The target is an RCK N-terminal domain-containing protein from bacteria.

Target sequence: MNWILLIGDEKFNLDVIKAIKHPDSIRCYDVNEIKNRYCVDFGTDHIFYDYDETGSILMDYERKDLKKIPFKNPHIIIMTYTSEERLRNILQHSIFPKGIYVDNDFGLIIPMEEYVRLGMPTR

Starting nanobody (VHH) binder, numbered sequentially along the chain: QVQLQESGGGLVQAGGSLRLSCAASGNIGRRSSMGWYRQAPGKEREFVAGIGRQGVAIYADSVKGRFTISRDNAKNTVYLQMNSLKPEDTAVYYCAVFRFMLFGRLDGVEYWGQGTQVTVSS

Backbone model:
């Protein structure tokens, strides 16, 4: 499985994610035995959203990457996907909050709108 | 493929110390975490400690203050210094490589070591 990081301000959490419509989803649910994991199931594939409640991911960022993040108290959600096509379809057609940043975990940390415009590179 | 090789286990008296090492061969990824889990006889495998590439460390409550995790990124090696050992620490200790944010979850572990036995006698 592959992932990108979604980075928002202090109000960014799973409740924000749950408000987003996911085209072609057949069910969405909190994963009962895994705190802070929300699943969007499409039948043949799925997306996990994992909220980093402790903030530990950001503490492990290099200084050069921290400078690219404009929020005073950033919150991170890991978006884990099994299909690149699904990832791109969701990012293109779902309405995420304005001002969210994406870290593609390959050197790109930019606003979501720019990430979509660039073709959502995962490598 | 990534292979994990643990070393440093053994028999020690209560109150004593051991240092575990685990070297990873191969590419473990840019933001991969390394850490330790343990399994005592008749119990489920449980998280002990984990550390990210920049040195952010997380410990299970049962070992906090007694165990120290560290990492050498140049050698892809993680260490667990275990001080003030108790009989309750007796277990097989497993090295793990896992996704950064999934500390403490078994479903986030990408690679397991073979395990090394730690036995603490009273």
């Amino acid at each position: 499985m592959n992932w990108i990081l979604l980075i928002g301000d202090e109000k960014f959490n799973l409740d924000v994610i749950k408000a987003i419509k996911h085209p072609d989803s057949i069910r969405c649910y909190d994963v009962n035995e895994i705190k802070n994991r929300y699943c969007v199931d499409f039948g043949t594939d799925h997306i996990f959203y994992d909220y980093d409640e402790t903030g530990s991911i950001l503490m492990d960022y290099e200084r050069k990457d921290l400078k690219k993040i404009p929020f005073k108290n950033p919150h991170i959600i890991i978006m884990t996907y099994t299909s690149e096509e699904r990832l791109r379809n969701i990012l293109q057609h779902s309405i995420f909050p304005k001002g969210i940043y994406v870290d593609n975990d390959f050197g790109l940390i930019i606003p979501m709108e720019e990430y979509v415009r660039l073709g959502m590179p995962t490598r | 493929q990534v292979q994990l090789q643990e070393s440093g286990g053994g028999l020690v008296q209560a109150g004593g110390s051991l240092r575990l090492s685990c070297a990873a061969s191969g590419n473990i990824g840019r933001r991969s975490s390394m850490g330790w889990y343990r399994q005592a006889p008749g119990k489920e495998r449980e998280f002990v400690a984990g550390i990210g590439r920049q040195g952010v460390a997380i410990y299970a409550d049962s070992v906090k203050g007694r165990f120290t995790i560290s990492r050498d990124n140049a050698k892809n090696t993680v260490y667990l210094q275990m001080n003030s050992l108790k009989p309750e620490d007796t277990a097989v200790y497993y090295c793990a490589v896992f996704r950064f944010m999934l500390f403490g979850r078994l479903d986030g572990v990408e690679y397991w070591g073979q395990g090394t036995q730690v036995t603490v006698s009273s």

All structures and binding outcomes here are computed predictions, not experimental measurements.

## Step 1: R53S

R53S, in the binder's CDR2, is predicted to be binding-neutral. Arginine and serine both form a backbone hydrogen bond to target D60, which suggests that this contact does not need the long, charged side chain. The starting design remains the template, the best design so far and the basis for the next edit.

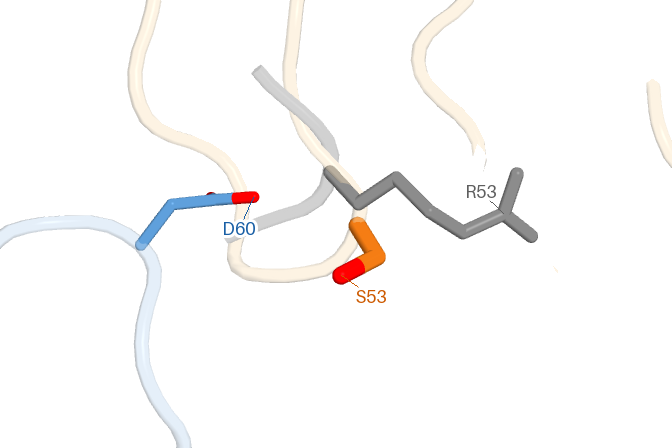
R53S beside target D60, with the old side chain in gray, the new one in orange and target residues in blue. In every panel, a dashed line is a polar contact in that particular model; a bond that most other predictions lack is treated as absent in the text.

## Step 2: E110A

With E110A in CDR3, predicted binding improves. The glutamate only grazes target W3 and the alanine makes no stable contact, so the benefit is probably indirect. In CDR1, binder R30 gains a backbone-to-backbone hydrogen bond with target D105 and packs against target G107. Binder R31 trades its salt bridge with target D105 for packing against target D65. E110A enters the template.

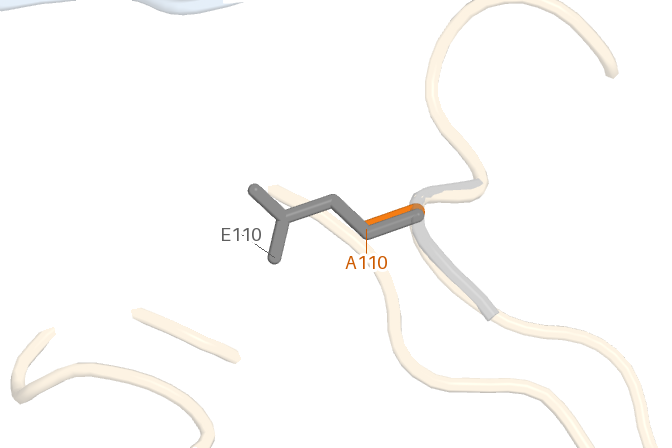
E110A, with the old binder laid onto the new pose and no target residue close enough to draw.

## Step 3: G29P/R99S/F100Y

G29P/R99S/F100Y makes no appreciable difference to predicted complex formation. In CDR1, P29 rests against target W3, D105 and F106, where glycine made only glancing contact. In CDR3, S99 stays against target W3 but lacks the arginine's salt bridge to target D105, while Y100 adds contact with target S56 and I57. Gains and losses may cancel, but their separate effects are unresolved. None of these edits is kept.

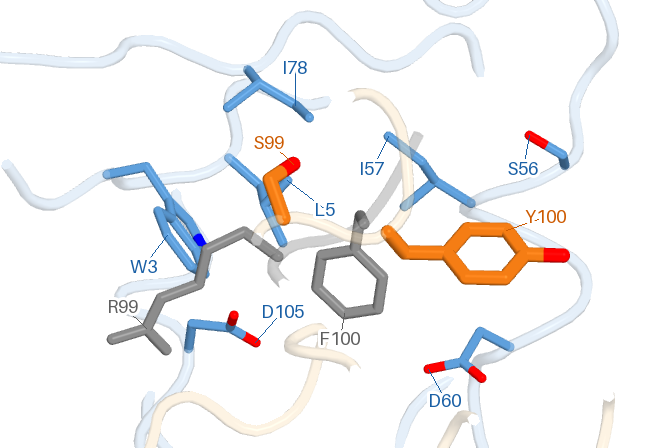
R99S and F100Y with target W3, L5, S56, I57, D60, I78 and D105.

## Step 4: F100M

Modelled binding of the target remains comparable after F100M. Neither phenylalanine nor methionine holds a steady target contact from this CDR3 position in the current pose, which probably explains why one hydrophobic side chain can replace the other. The template keeps F100.

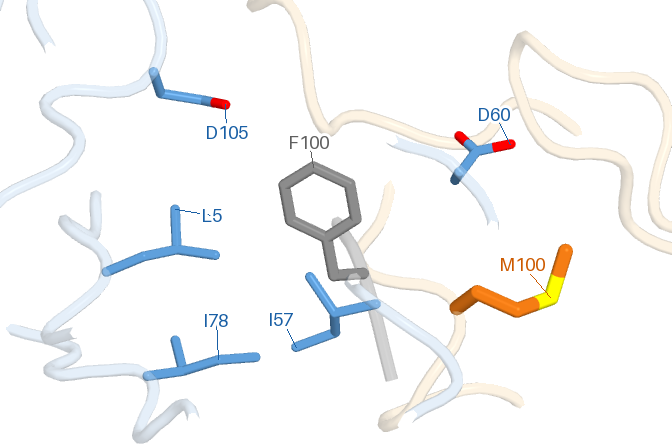
F100M with target L5, I57, D60, I78 and D105.

## Step 5: Q54H

Q54H, in CDR2, is a predicted loss for binding. Binder Q54 lies against target D60 and forms a backbone hydrogen bond to it. The histidine variant cannot be placed reliably on the target, so its contacts are unknown. A rigid ring may fit this spot less easily than a flexible amide side chain. The edit is dropped.

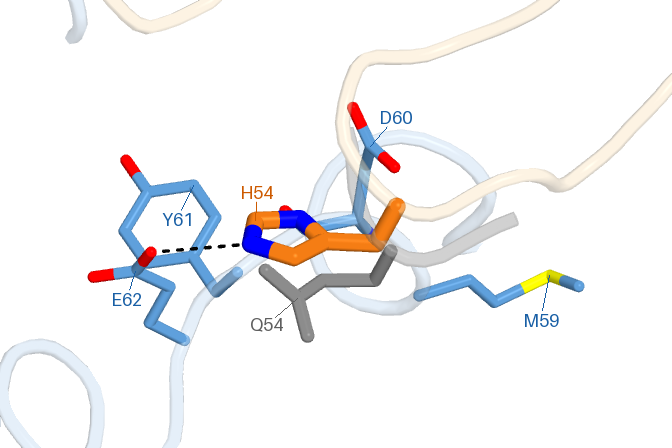
Q54H with target M59, D60, Y61 and E62.

## Step 6: R53W

With R53W in CDR2, predicted binding weakens. Tryptophan keeps the backbone hydrogen bond to target D60 and adds packing against target E62, while binder R30 loses contact with target G107. Serine is tolerated here, so removing the positive charge is unlikely to be the whole cause. More plausibly, a bulky indole suits this acidic patch poorly. R53 stays in the template.

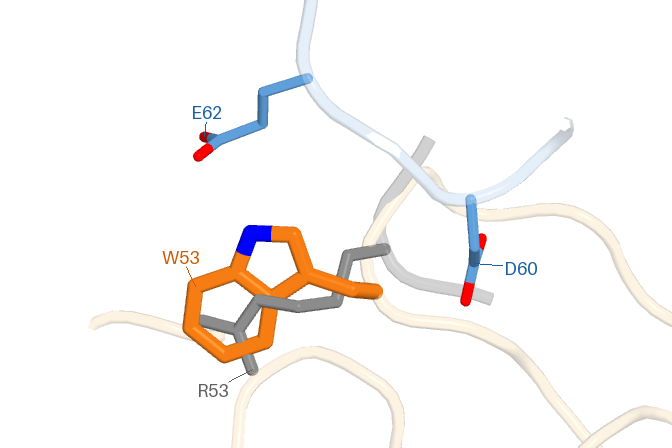
R53W beside target D60 and E62.

## Step 7: G29Q

The computed consequence of G29Q for complex formation is a gain. Glycine at this CDR1 position only brushes target D105 and F106. Glutamine packs against both, reaches target W3 and forms a hydrogen bond to target N2. Its length and polar tip appear to fill unused space. Binder R31 also shifts, giving up salt bridges with target D65 and D103 to pack against target I57 and D60 and bond to the D60 backbone. G29Q is carried forward.

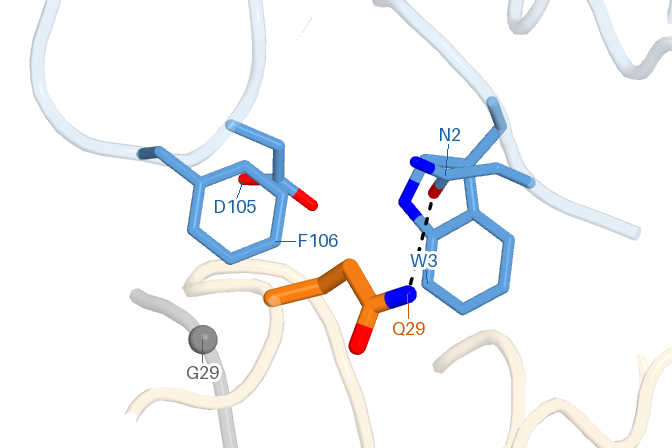
G29Q with target N2, W3, D105 and F106.

## Step 8: R99N

After R99N in CDR3, binding is expected to remain comparable. In the template, R99 packs against target W3, D50 and I78, with a salt bridge to D50 and a hydrogen bond to target T80, but it also sits near the positive target R37. Asparagine keeps only the W3 contact. Relief of that repulsion, along with rearranged salt bridges at binder R31, may offset the losses. The template is unchanged.

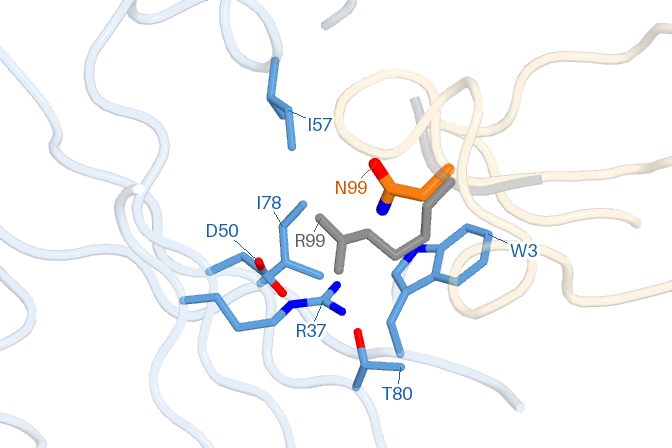
R99N with target W3, R37, D50, I57, I78 and T80.

## Step 9: G108A

G108A, in CDR3, is a large loss for predicted binding. Glycine makes marginal contact with target M1 and W3, and alanine makes none that lasts. Elsewhere, binder Q29 moves its hydrogen bond from target N2 to the W3 backbone, and binder R31 loses its packing against target I57. These shifts do not clearly explain so large an effect. The loop may need a backbone shape that glycine adopts more easily. G108 is retained.

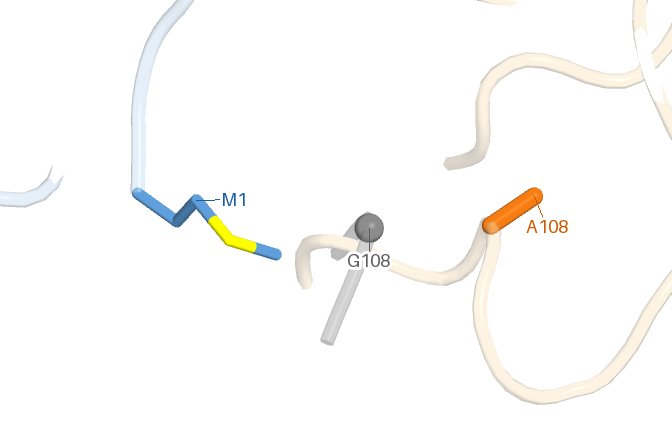
G108A beside target M1.

## Step 10: N27L/R53E/D107L

With N27L/R53E/D107L, one edit in each CDR, predicted binding weakens sharply. No reliable pose emerges, so only the old contacts are known. Binder N27 packs against target F106, binder R53 pairs with target E62, and binder D107 pairs with target R37. R53E brings a negative charge to an acidic patch and D107L removes a salt bridge partner. Either could be costly, but no single edit can be blamed. All three are discarded.

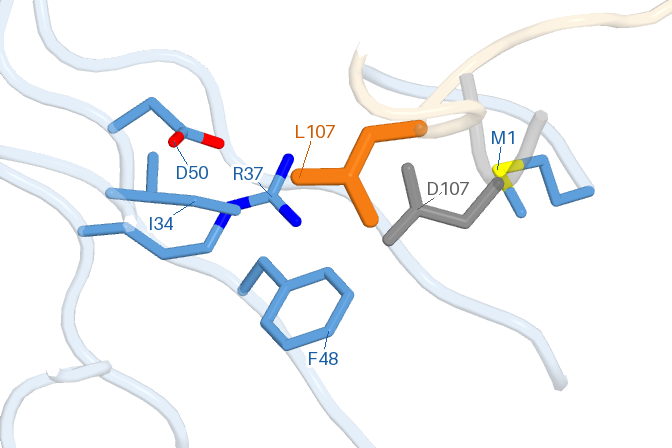
D107L, with the variant laid onto the earlier design's pose, near target M1, I34, R37, F48 and D50.

## Step 11: F100I

F100I leaves modelled complex formation about the same. In the current template, this CDR3 phenylalanine lies against target S56, I57 and D60, and isoleucine keeps the last two contacts. Together with the methionine result, this suggests that an aromatic ring is not required. The template keeps F100.

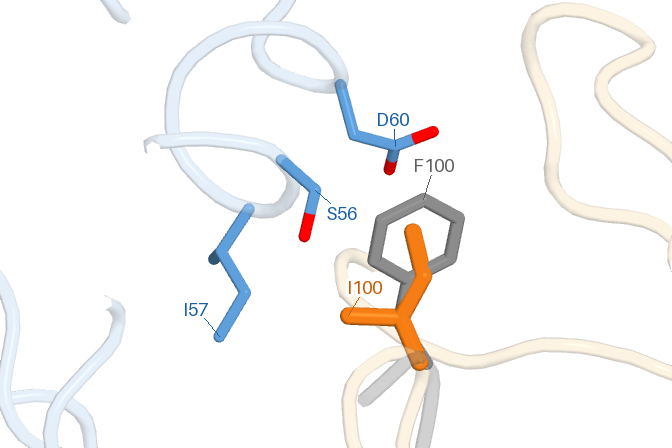
F100I with target S56, I57 and D60.

## Step 12: S32A

Predicted binding of the target improves after S32A in CDR1. Both serine and alanine pack against target W3, and elsewhere binder R99 loses its packing against target D50, so the contacts offer no clear explanation. One possibility is that a methyl group suits the indole surface better than a hydroxyl, which is costly to bury without a partner. S32A joins the template.

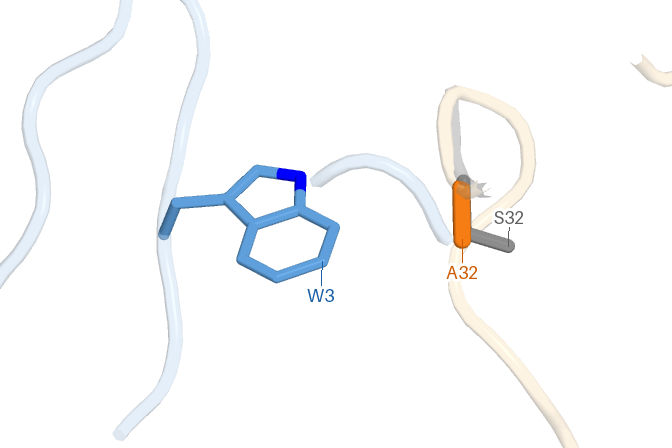
S32A beside target W3.

## Step 13: R31I

R31I, in CDR1, is a large predicted loss for binding. Binder R31 packs against target L5, I57, D60, Y61 and D105, forms a salt bridge with D60, and makes hydrogen bonds with D60 and D105. The isoleucine variant has no dependable pose. Arginine's long hydrocarbon stem and charged tip probably serve both the hydrophobic and acidic parts of this site, as a short, branched side chain cannot. R31 is retained.

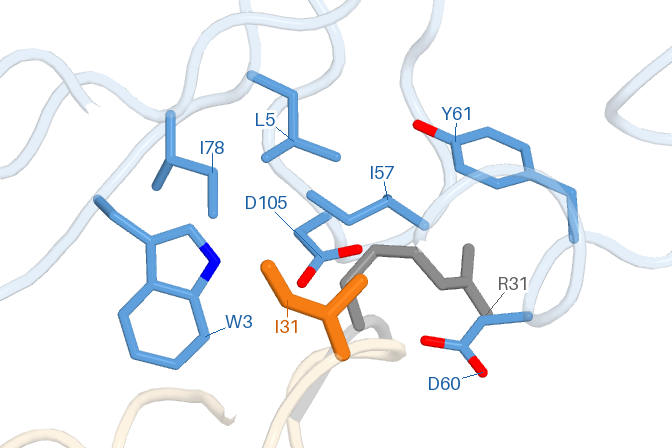
R31I with target W3, L5, I57, D60, Y61, I78 and D105.

## Step 14: Q54G/R99N/M101L

With Q54G/R99N/M101L, computed binding improves. In CDR2, G54 keeps the backbone hydrogen bond to target D60 but sheds the glutamine's packing. In CDR3, N99 makes only faint contacts, removing both a salt bridge with target D50 and a like charge near target R37. L101 covers the same target residues as methionine: D50, D52, I57 and I78. Binder D107 loses its salt bridge with target R37.

Added contacts therefore do not explain the gain, though smaller side chains may cost less to immobilize. R99N alone is neutral on an earlier template, and no edit is isolated here. All three enter the template.

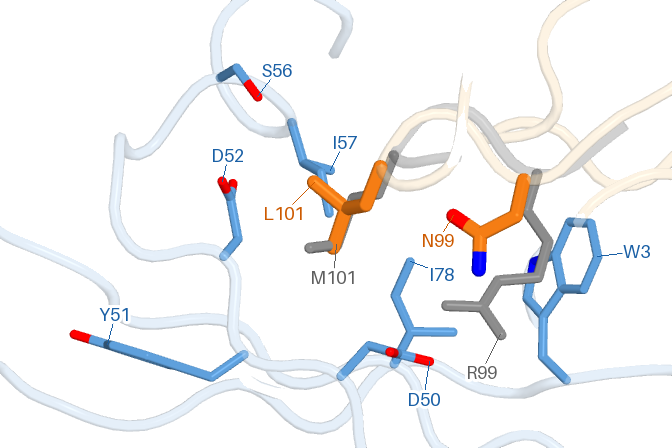
M101L and R99N with target W3, D50, Y51, D52, S56, I57 and I78.

## Step 15: G52L

G52L, in CDR2, brings a predicted gain in complex formation. Glycine scarcely reaches target D60, whereas leucine packs against it, and binder L102 gains contact with target R37. The added packing apparently outweighs the loss of hydrogen bonds from binder R31 and R53 to target D60, and of the contact between binder V56 and target M59. G52L is kept.

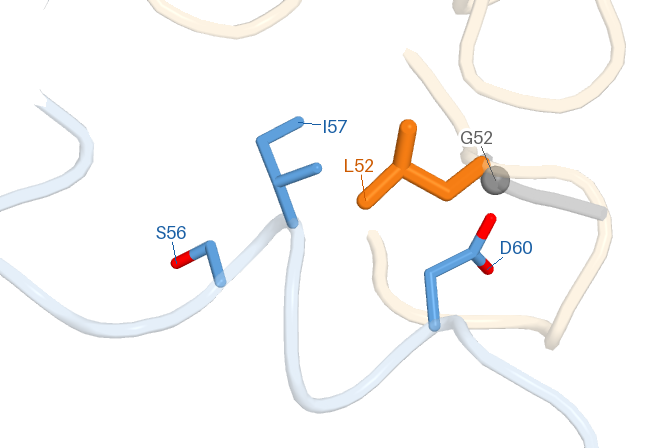
G52L with target S56, I57 and D60.

## The final design

The best design carries G29Q/S32A/G52L/Q54G/R99N/M101L/E110A. It is predicted to bind far better than the starting nanobody, and its interface is modelled with confidence.

Final sequence: QVQLQESGGGLVQAGGSLRLSCAASGNIQRRASMGWYRQAPGKEREFVAGILRGGVAIYADSVKGRFTISRDNAKNTVYLQMNSLKPEDTAVYYCAVFNFLLFGRLDGVAYWGQGTQVTVSS

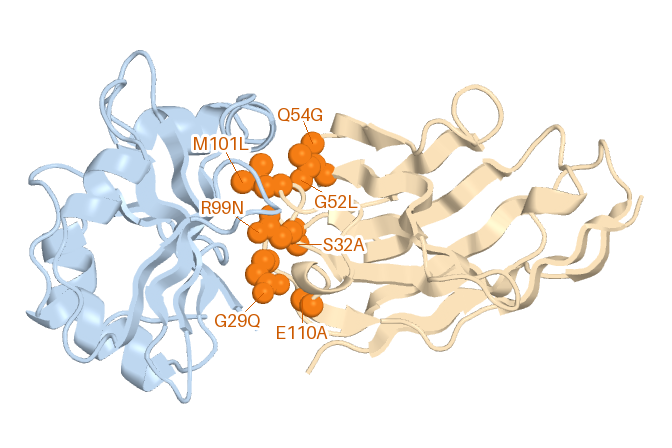
The final complex, with the target in pale blue, the binder in pale orange and the side chains that differ from the start as orange spheres.

## What the target wants from a binder

The predictions favor an interface anchored by CDR1. Binder R31 spans the hydrophobic and acidic site formed by target L5, I57, D60, Y61 and D105, while the backbone of binder R30 bonds to D105. Around target N2, W3 and F106, they favor a long, neutral, polar side chain at binder position 29 and a small nonpolar one at 32.

In CDR3, hydrophobic side chains supply most of the modelled packing: F100 and L101 around target I57, and L102 against target I34 and R37. Position 100 also accepts methionine or isoleucine, position 99 needs no charge, and alanine is preferred to glutamate at 110. In CDR2, the favored design meets target D60 with leucine at 52 and the backbone of glycine at 54.

The predictions argue most strongly against isoleucine at binder position 31, alanine in place of G108, and the N27L/R53E/D107L combination. They also disfavor tryptophan at 53 and histidine at 54, both rings placed beside the acidic target residues D60 and E62.